Substitutions in a minibinder against an Acinetobacter HD/PDEase domain-containing protein

The target is an HD/PDEase domain-containing protein from Acinetobacter.

Target sequence: MNTENNMDLLSKMIIFATIKHSGQVCKGGQPYILHPLAVMNQVVSIDAKIVAVSHDLLEDTDTTIDDLRTQGCSEQIIQAVVALTKSKNENRIDSAHRVSNNRLACEVKLADVAHNMDLSRLSTITDKDLKRVKEYKMVQLILENAKKNHWNNFQ

Starting binder sequence: MKKKDRKAVKELALELFEVAKRLKQKKYAKLFEALIKAGNVDDMEDFFDWYVDVLEDDDDEDVEDDYKEAASLYKKFDKIYNQ

Predicted structure:
């Protein structure tokens, strides 16, 4: 796929994700689609934006891997979305270690974590929220360390 | 932070790393080792604080002595870190 086809794919995936997340709400009561869109706006490359807008489709909707292929997602994009999809019994630290092995997933997850750490979106901040932010900080540290190693070793 | 204080907090972090290894928490030990190697004291403090919470919340009575050790190490670490 060339860059022009991926720009068209980004628009297509924004539409697809909006439809699939329809009726879902986030903790703050806003339409859930606003979260993938916020993450998308924090990453730079078109491929990373496609992954970001798609990153919860397998986890939170009835979307399948074959649906992603039908939309025109490359295997690289699909593998990043799969890496970002948490397993049933997986904690955030386990997920972070898996994500750290995939460059696109890592970039998107760093943006996702930053968005989730923003407590200003909550009307009431509990001790559980503070502990969750600490765990997200550990995820961020895992991914930043991997980002440094992945790109320093890339030839 | 002064050079001697960086060494002191790194040594306290290494003692906590040994706690994680003893408890066979390989993923956490590997992360902490990487943070110690990187040398960022703020990142070490974040991990230390988080890991002590993990041990505190653990229901296993066999972990209680290790939690007390980790909490004591963190108190020493944090005293230097916040001065």
């Amino acid at each position: 796929m060339n860059t022009e086809n991926n720009m068209d794919l980004l628009s297509k995936m924004i539409i697809f994700a909006t439809i699939k997340h329809s009726g879902q709400v986030c903790k703050g009561g806003q339409p859930y689609i606003l979260h993938p869109l916020a993450v998308m706006n924090q990453v730079v490359s078109i491929d990373a934006k496609i992954v970001a807008v798609s990153h919860d489709l397998l986890e939170d909707t009835d979307t399948t891997i074959d649906d992603l292929r039908t939309q025109g997602c490359s295997e690289q994009i699909i593998q990043a979305v799969v890496a970002l999809t948490k397993s049933k019994n997986e904690n955030r630290i386990d997920s972070a270690h898996r994500v750290s092995n995939n460059r696109l997933a890592c970039e998107v997850k760093l943006a996702d974590v930053a968005h989730n750490m923003d407590l200003s979106r909550l009307s009431t901040i509990t001790d559980k929220d503070l502990k969750r932010v600490k765990e997200y900080k550990m995820v961020q540290l895992i991914l930043e360390n991997a980002k440094k190693n992945h790109w320093n070793n890339f030839q | 932070m002064k050079k001697k204080d960086r060494k002191a907090v790194k040594e306290l972090a290494l003692e906590l790393f040994e706690v994680a290894k003893r408890l066979k928490q390989k993923k956490y030990a590997k992360l902490f080792e990487a943070l110690i190697k990187a040398g960022n004291v703020d990142d070490m403090e974040d991990f230390f604080d988080w890991y002590v919470d993990v041990l505190e919340d653990d229901d296993d009575e066999d972990v209680e002595d290790d939690y007390k050790e980790a909490a004591s190490l963190y108190k020493k670490f944090d005293k230097i870190y916040n001065q």

All structures and changes in binding described here are computed predictions, not experimental observations.

When you put D49P into the starting binder, predicted affinity for the target falls sharply. Binder Asp49, in helix 3, lies against target Lys134 and forms a salt bridge with it. This candidate cannot be placed reliably on the target, but proline removes the charge and tends to disrupt a helix, and either could explain the loss. The starting design remains the parent.

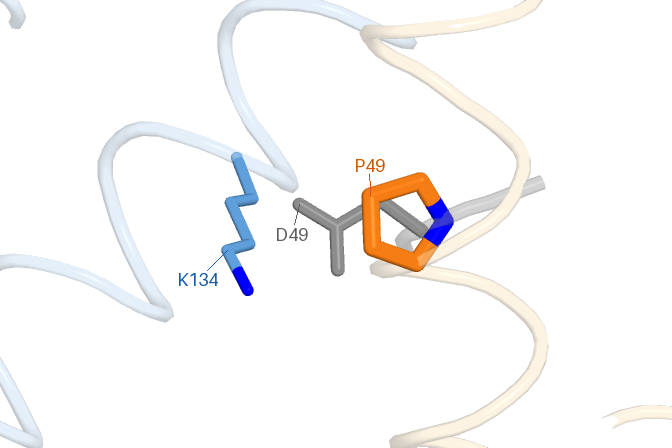
D49P laid onto the parent's pose, with the old side chain in gray, the new one in orange and target Lys134 in blue. These views use one predicted model apiece and draw its polar contacts as dashes; only those that persist from model to model count as bonds in the text.

For L31Y, the prediction is worse binding. Binder Leu31, in helix 2, makes a hydrophobic contact with target Ile142, whereas the position of the tyrosine is uncertain. A larger, rigid ring with a polar hydroxyl may be a poor fit where leucine sits.

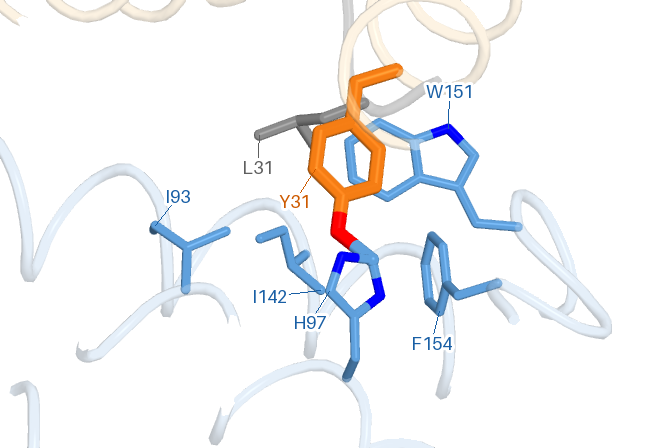
L31Y, with target Ile93, His97, Ile142, Trp151 and Phe154.

If D49W/W50V is engineered into the binder, the target is expected to find it a far looser partner. In the parent, Asp49 pairs with target Lys134, while binder Trp50 spreads across target Ile93, Lys134, Glu135 and Met138. No dependable binding geometry emerges for the candidate. Both the lost charge and the lost ring at position 50 could contribute.

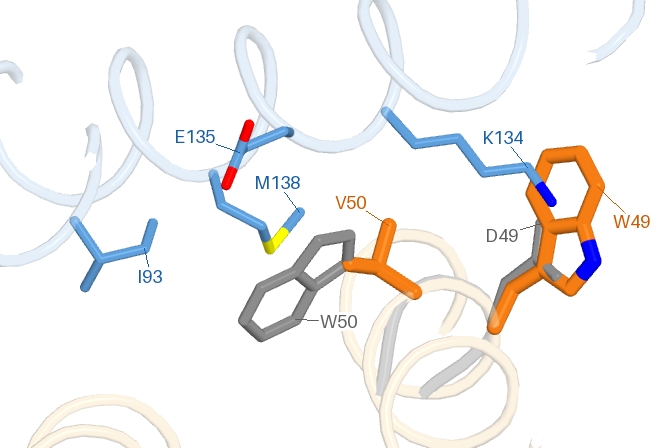
D49W/W50V laid onto the parent's pose, with target Ile93, Lys134, Glu135 and Met138.

Benchmarked against the parent, the Y28W candidate ranks lower for predicted binding. Binder Tyr28, in helix 2, rests on target Ile93. The tryptophan's contacts cannot be assigned with confidence, though its double ring may be too bulky for this site.

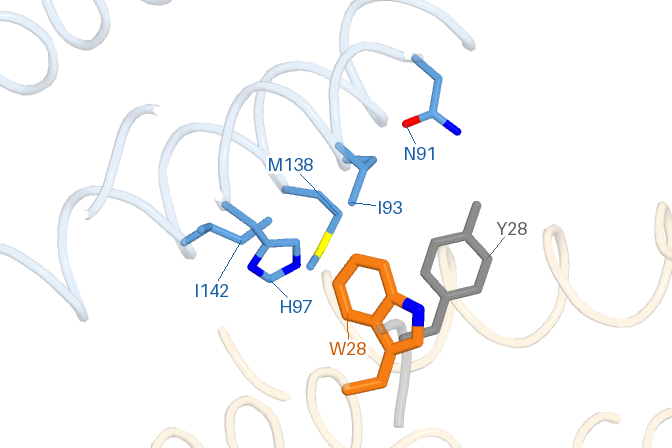
Y28W, with target Asn91, Ile93, His97, Met138 and Ile142.

Introducing A34M is predicted to raise binding. Binder Ala34, in helix 2, has no consistent contact with the target, but methionine reaches target Leu141, Ile142 and Asn145. Its long, flexible side chain probably helps by covering hydrophobic surface beyond alanine's reach. Elsewhere, binder Lys30 gains contact with target His97, and binder Lys27 loses its packing and salt bridge with target Asp94. This candidate becomes the parent.

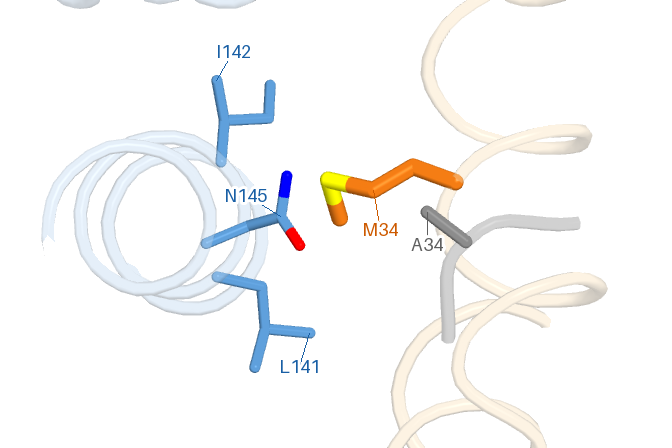
A34M, with target Leu141, Ile142 and Asn145.

When you put D49W alone into the new parent, computed affinity falls steeply. Tryptophan cannot reproduce the salt bridge between binder Asp49 and target Lys134, and the arrangement of the complex becomes uncertain. Since residues as different as proline and tryptophan both do badly here, the missing negative charge is a plausible common cause.

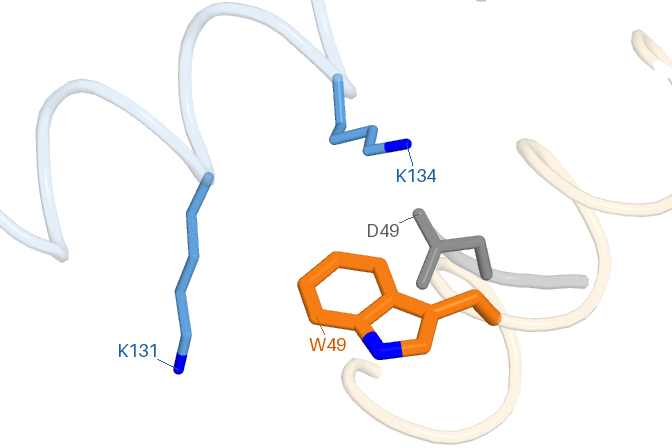
D49W, with target Lys131 and Lys134.

For L31W, the prediction is much worse binding. The parent's Leu31 sits against target Met138 and Ile142. Tryptophan keeps Ile142, leaves Met138 and meets target Ile93 and His97, hydrogen bonding to the latter. Binder Lys27 regains its salt bridge to target Asp94, but binder Lys30 loses target His97, and binder Met34 loses target Leu141 and Ile142. The large ring appears to make its contacts at the expense of neighboring packing.

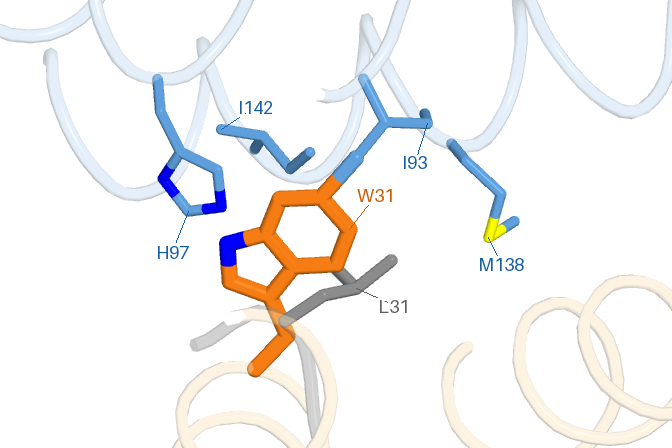
L31W, with target Ile93, His97, Met138 and Ile142.

If K27S/D46A is engineered into the parent, the target is expected to find it a far tighter partner. Binder Lys27, in helix 2, only grazes target Asn91 and Asp94. The shorter serine nestles against target Ile93 and Asp94, with a hydrogen bond to Asp94 and a backbone hydrogen bond to target His97. In helix 3, binder Asp46 lies against target Lys137, whereas alanine just brushes target Met138.

Binder Tyr28 also gains packing and a hydrogen bond with target Asn91, and binder Leu35 gains contact with target Leu141. A small residue at position 27 may let helix 2 seat more closely, but neither substitution is tested alone, so the credit belongs to the pair. Both are carried forward.

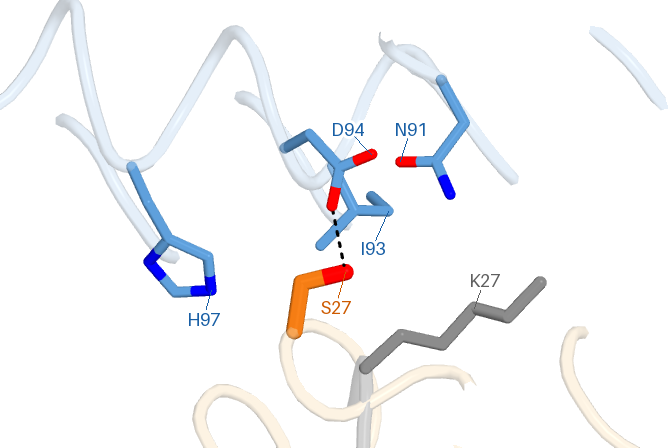
K27S, with target Asn91, Ile93, Asp94 and His97.

Benchmarked against this parent, the D43G candidate ranks lower for modelled binding. Binder Asp43, in helix 3, leans on target Leu141, which glycine scarcely reaches. The loss may reflect both the missing side chain and glycine's low preference for helices.

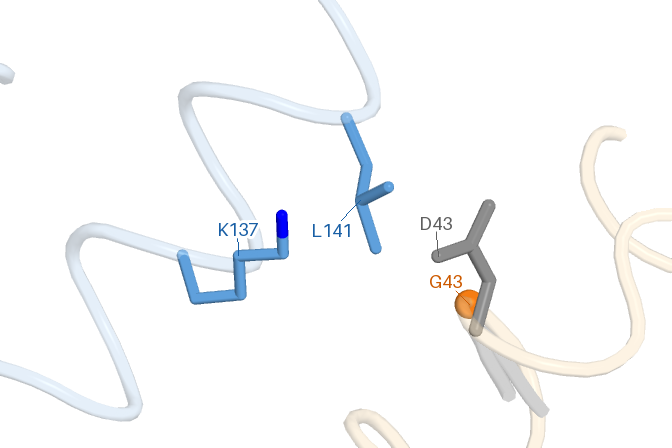
D43G, with target Lys137 and Leu141.

Introducing F32L is predicted to raise binding. Neither phenylalanine nor leucine at this position in binder helix 2 makes lasting contact with the target, so the contacts do not explain the gain. An effect on the binder's own packing is possible. Leu32 joins Ser27, Met34 and Ala46 in the parent.

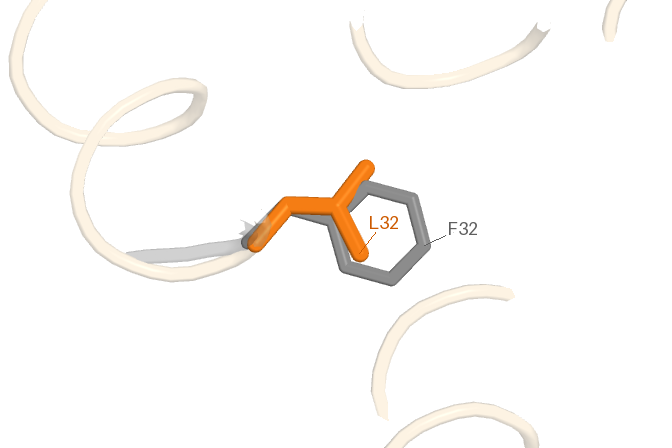
F32L, with no target residue near enough to be drawn.

When you put K30S into the binder, predicted affinity holds about level. Binder Lys30, in helix 2, lies against target His97, and serine retains only a glancing touch, which suggests that this contact contributes little. The parent keeps its lysine.

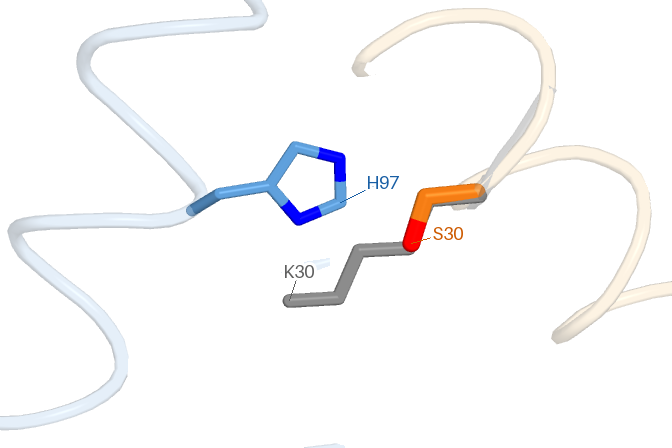
K30S, with target His97.

For L31H/D57N, the prediction is far worse binding. In the parent, Leu31 contacts target Met138 and Ile142, and binder Asp57, in helix 3, forms a salt bridge with target Lys131. The candidate has no trustworthy placement on the target. A polar ring on this hydrophobic patch is a likely cause, given the other results at position 31, but the effect of binder Asn57 cannot be separated from it.

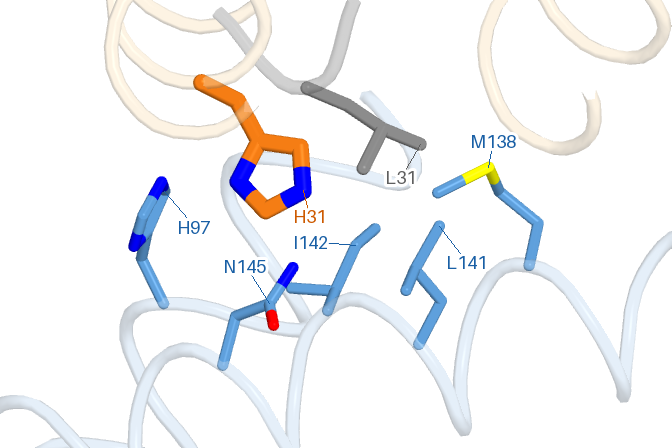
L31H, with target His97, Met138, Leu141, Ile142 and Asn145.

If A46L is engineered into the binder, the target is expected to find it an essentially unchanged partner. Binder Ala46 only skims target Met138, and leucine does no more. The added hydrophobic bulk apparently finds little to cover, and the alanine stays.

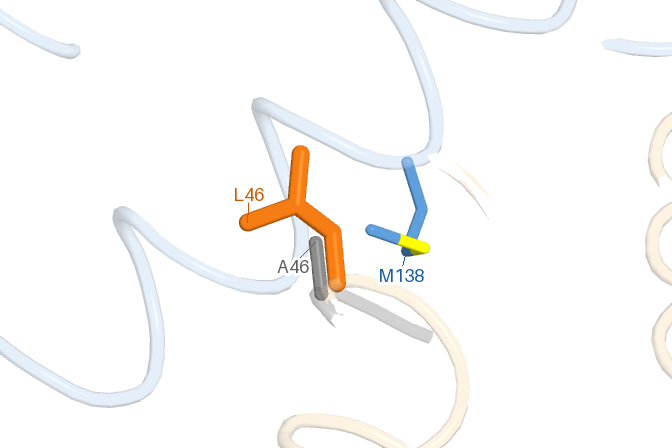
A46L, with target Met138.

Benchmarked against the parent, the D57Q candidate ranks about equally for predicted binding. Glutamine lies against target Lys131 without the salt bridge that binder Asp57 makes, so that charge pair seems dispensable. This points further toward binder His31 as the main problem in L31H/D57N, although glutamine and asparagine need not behave alike. The parent is unchanged.

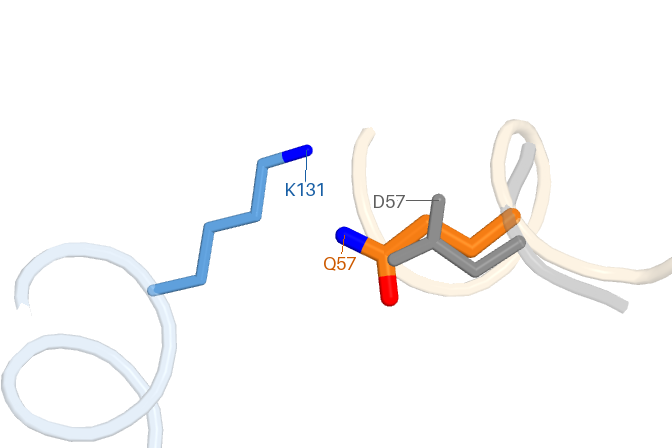
D57Q, with target Lys131.

Introducing W50S/D53I is predicted to lower binding greatly. Binder Trp50 covers target Ile93, Lys134, Glu135 and Met138 and hydrogen bonds to Glu135. Serine keeps contact with Lys134 and Met138 and hydrogen bonds to the Lys134 backbone, but gives up the rest. Further along helix 3, binder Ile53 touches target Lys134 where Asp53 forms a salt bridge.

Other contacts shift too. Binder Tyr28 trades target Asn91 for Met138, binder Leu31 replaces Leu35 on target Leu141, and binder Asp57 settles against target Lys131. The lost aromatic surface and the lost salt bridge may both matter, in unknown proportions.

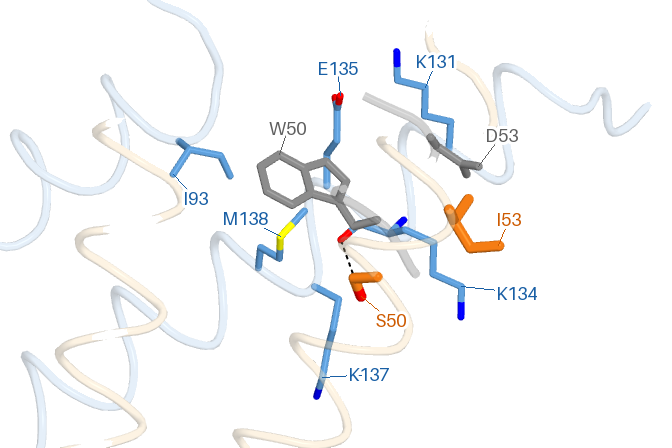
W50S/D53I, with target Ile93, Lys131, Lys134, Glu135, Lys137 and Met138.

When you put Y28H/W50F into the binder, computed affinity stays about the same. Binder His28 still rests on target Ile93, but lacks the tyrosine's packing and hydrogen bond with target Asn91. Binder Phe50 covers the same target residues as tryptophan, without the hydrogen bond to target Glu135. Ring packing therefore seems more important here than these hydrogen bonds. Neither substitution is carried forward.

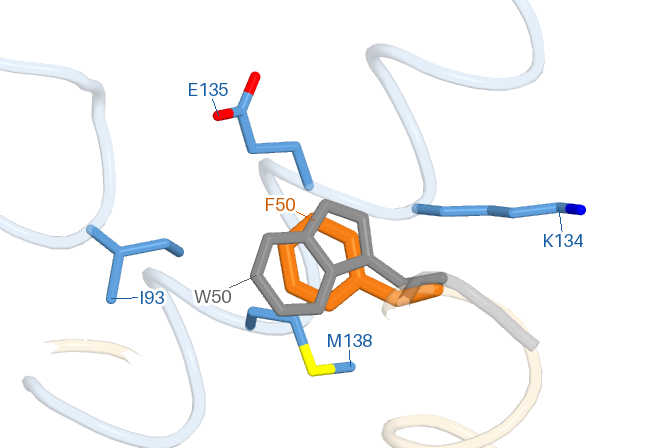
W50F, with target Ile93, Lys134, Glu135 and Met138.

The best design in the series carries K27S/F32L/A34M/D46A. It ranks far above the starting binder for predicted binding, and its interface is modelled with confidence.

Final binder sequence: MKKKDRKAVKELALELFEVAKRLKQKSYAKLLEMLIKAGNVDDMEAFFDWYVDVLEDDDDEDVEDDYKEAASLYKKFDKIYNQ

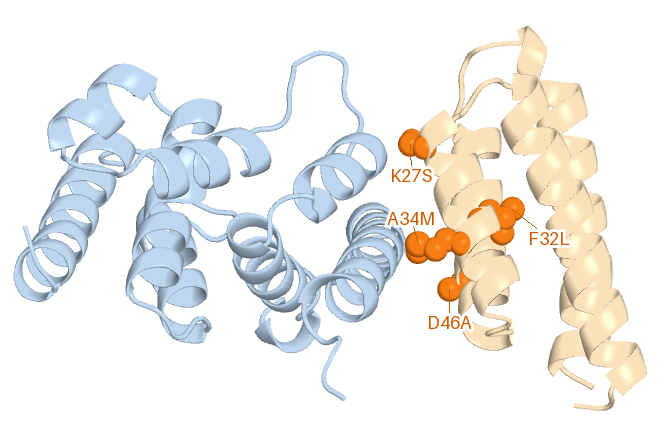
The whole final complex, with the target in pale blue, the binder in pale orange and the side chains that differ from the start as orange spheres.

Against this target, the predictions favor a binder whose helices 2 and 3 cover the hydrophobic surface formed by target Ile93, Met138, Leu141 and Ile142. On helix 2, they favor leucine at position 31 against target Met138 and Ile142, methionine at 34 reaching target Ile142 and Asn145, and a ring of modest size at 28. Binder Ser27, hydrogen bonded to target Asp94, is favored together with binder Ala46, and binder Leu32 helps without steady target contact.

On helix 3, the predictions favor an aromatic residue at position 50, with phenylalanine apparently able to stand in for tryptophan, and negative charge facing target Lys134. The evidence for that charge is strongest at binder Asp49, since Asp53 is changed only alongside Trp50. Binder Leu35 and Asp43 cover target Leu141, and binder Phe47 meets target Met138, although positions 35 and 47 are untested. Binder positions 30, 46 and 57 tolerate the single substitutions tried.

The changes to avoid in the binder are rings at position 31, tryptophan at 28, glycine at 43, proline or tryptophan at 49 and, on the evidence of paired substitutions only, a small side chain at 50 or the loss of charge at 53.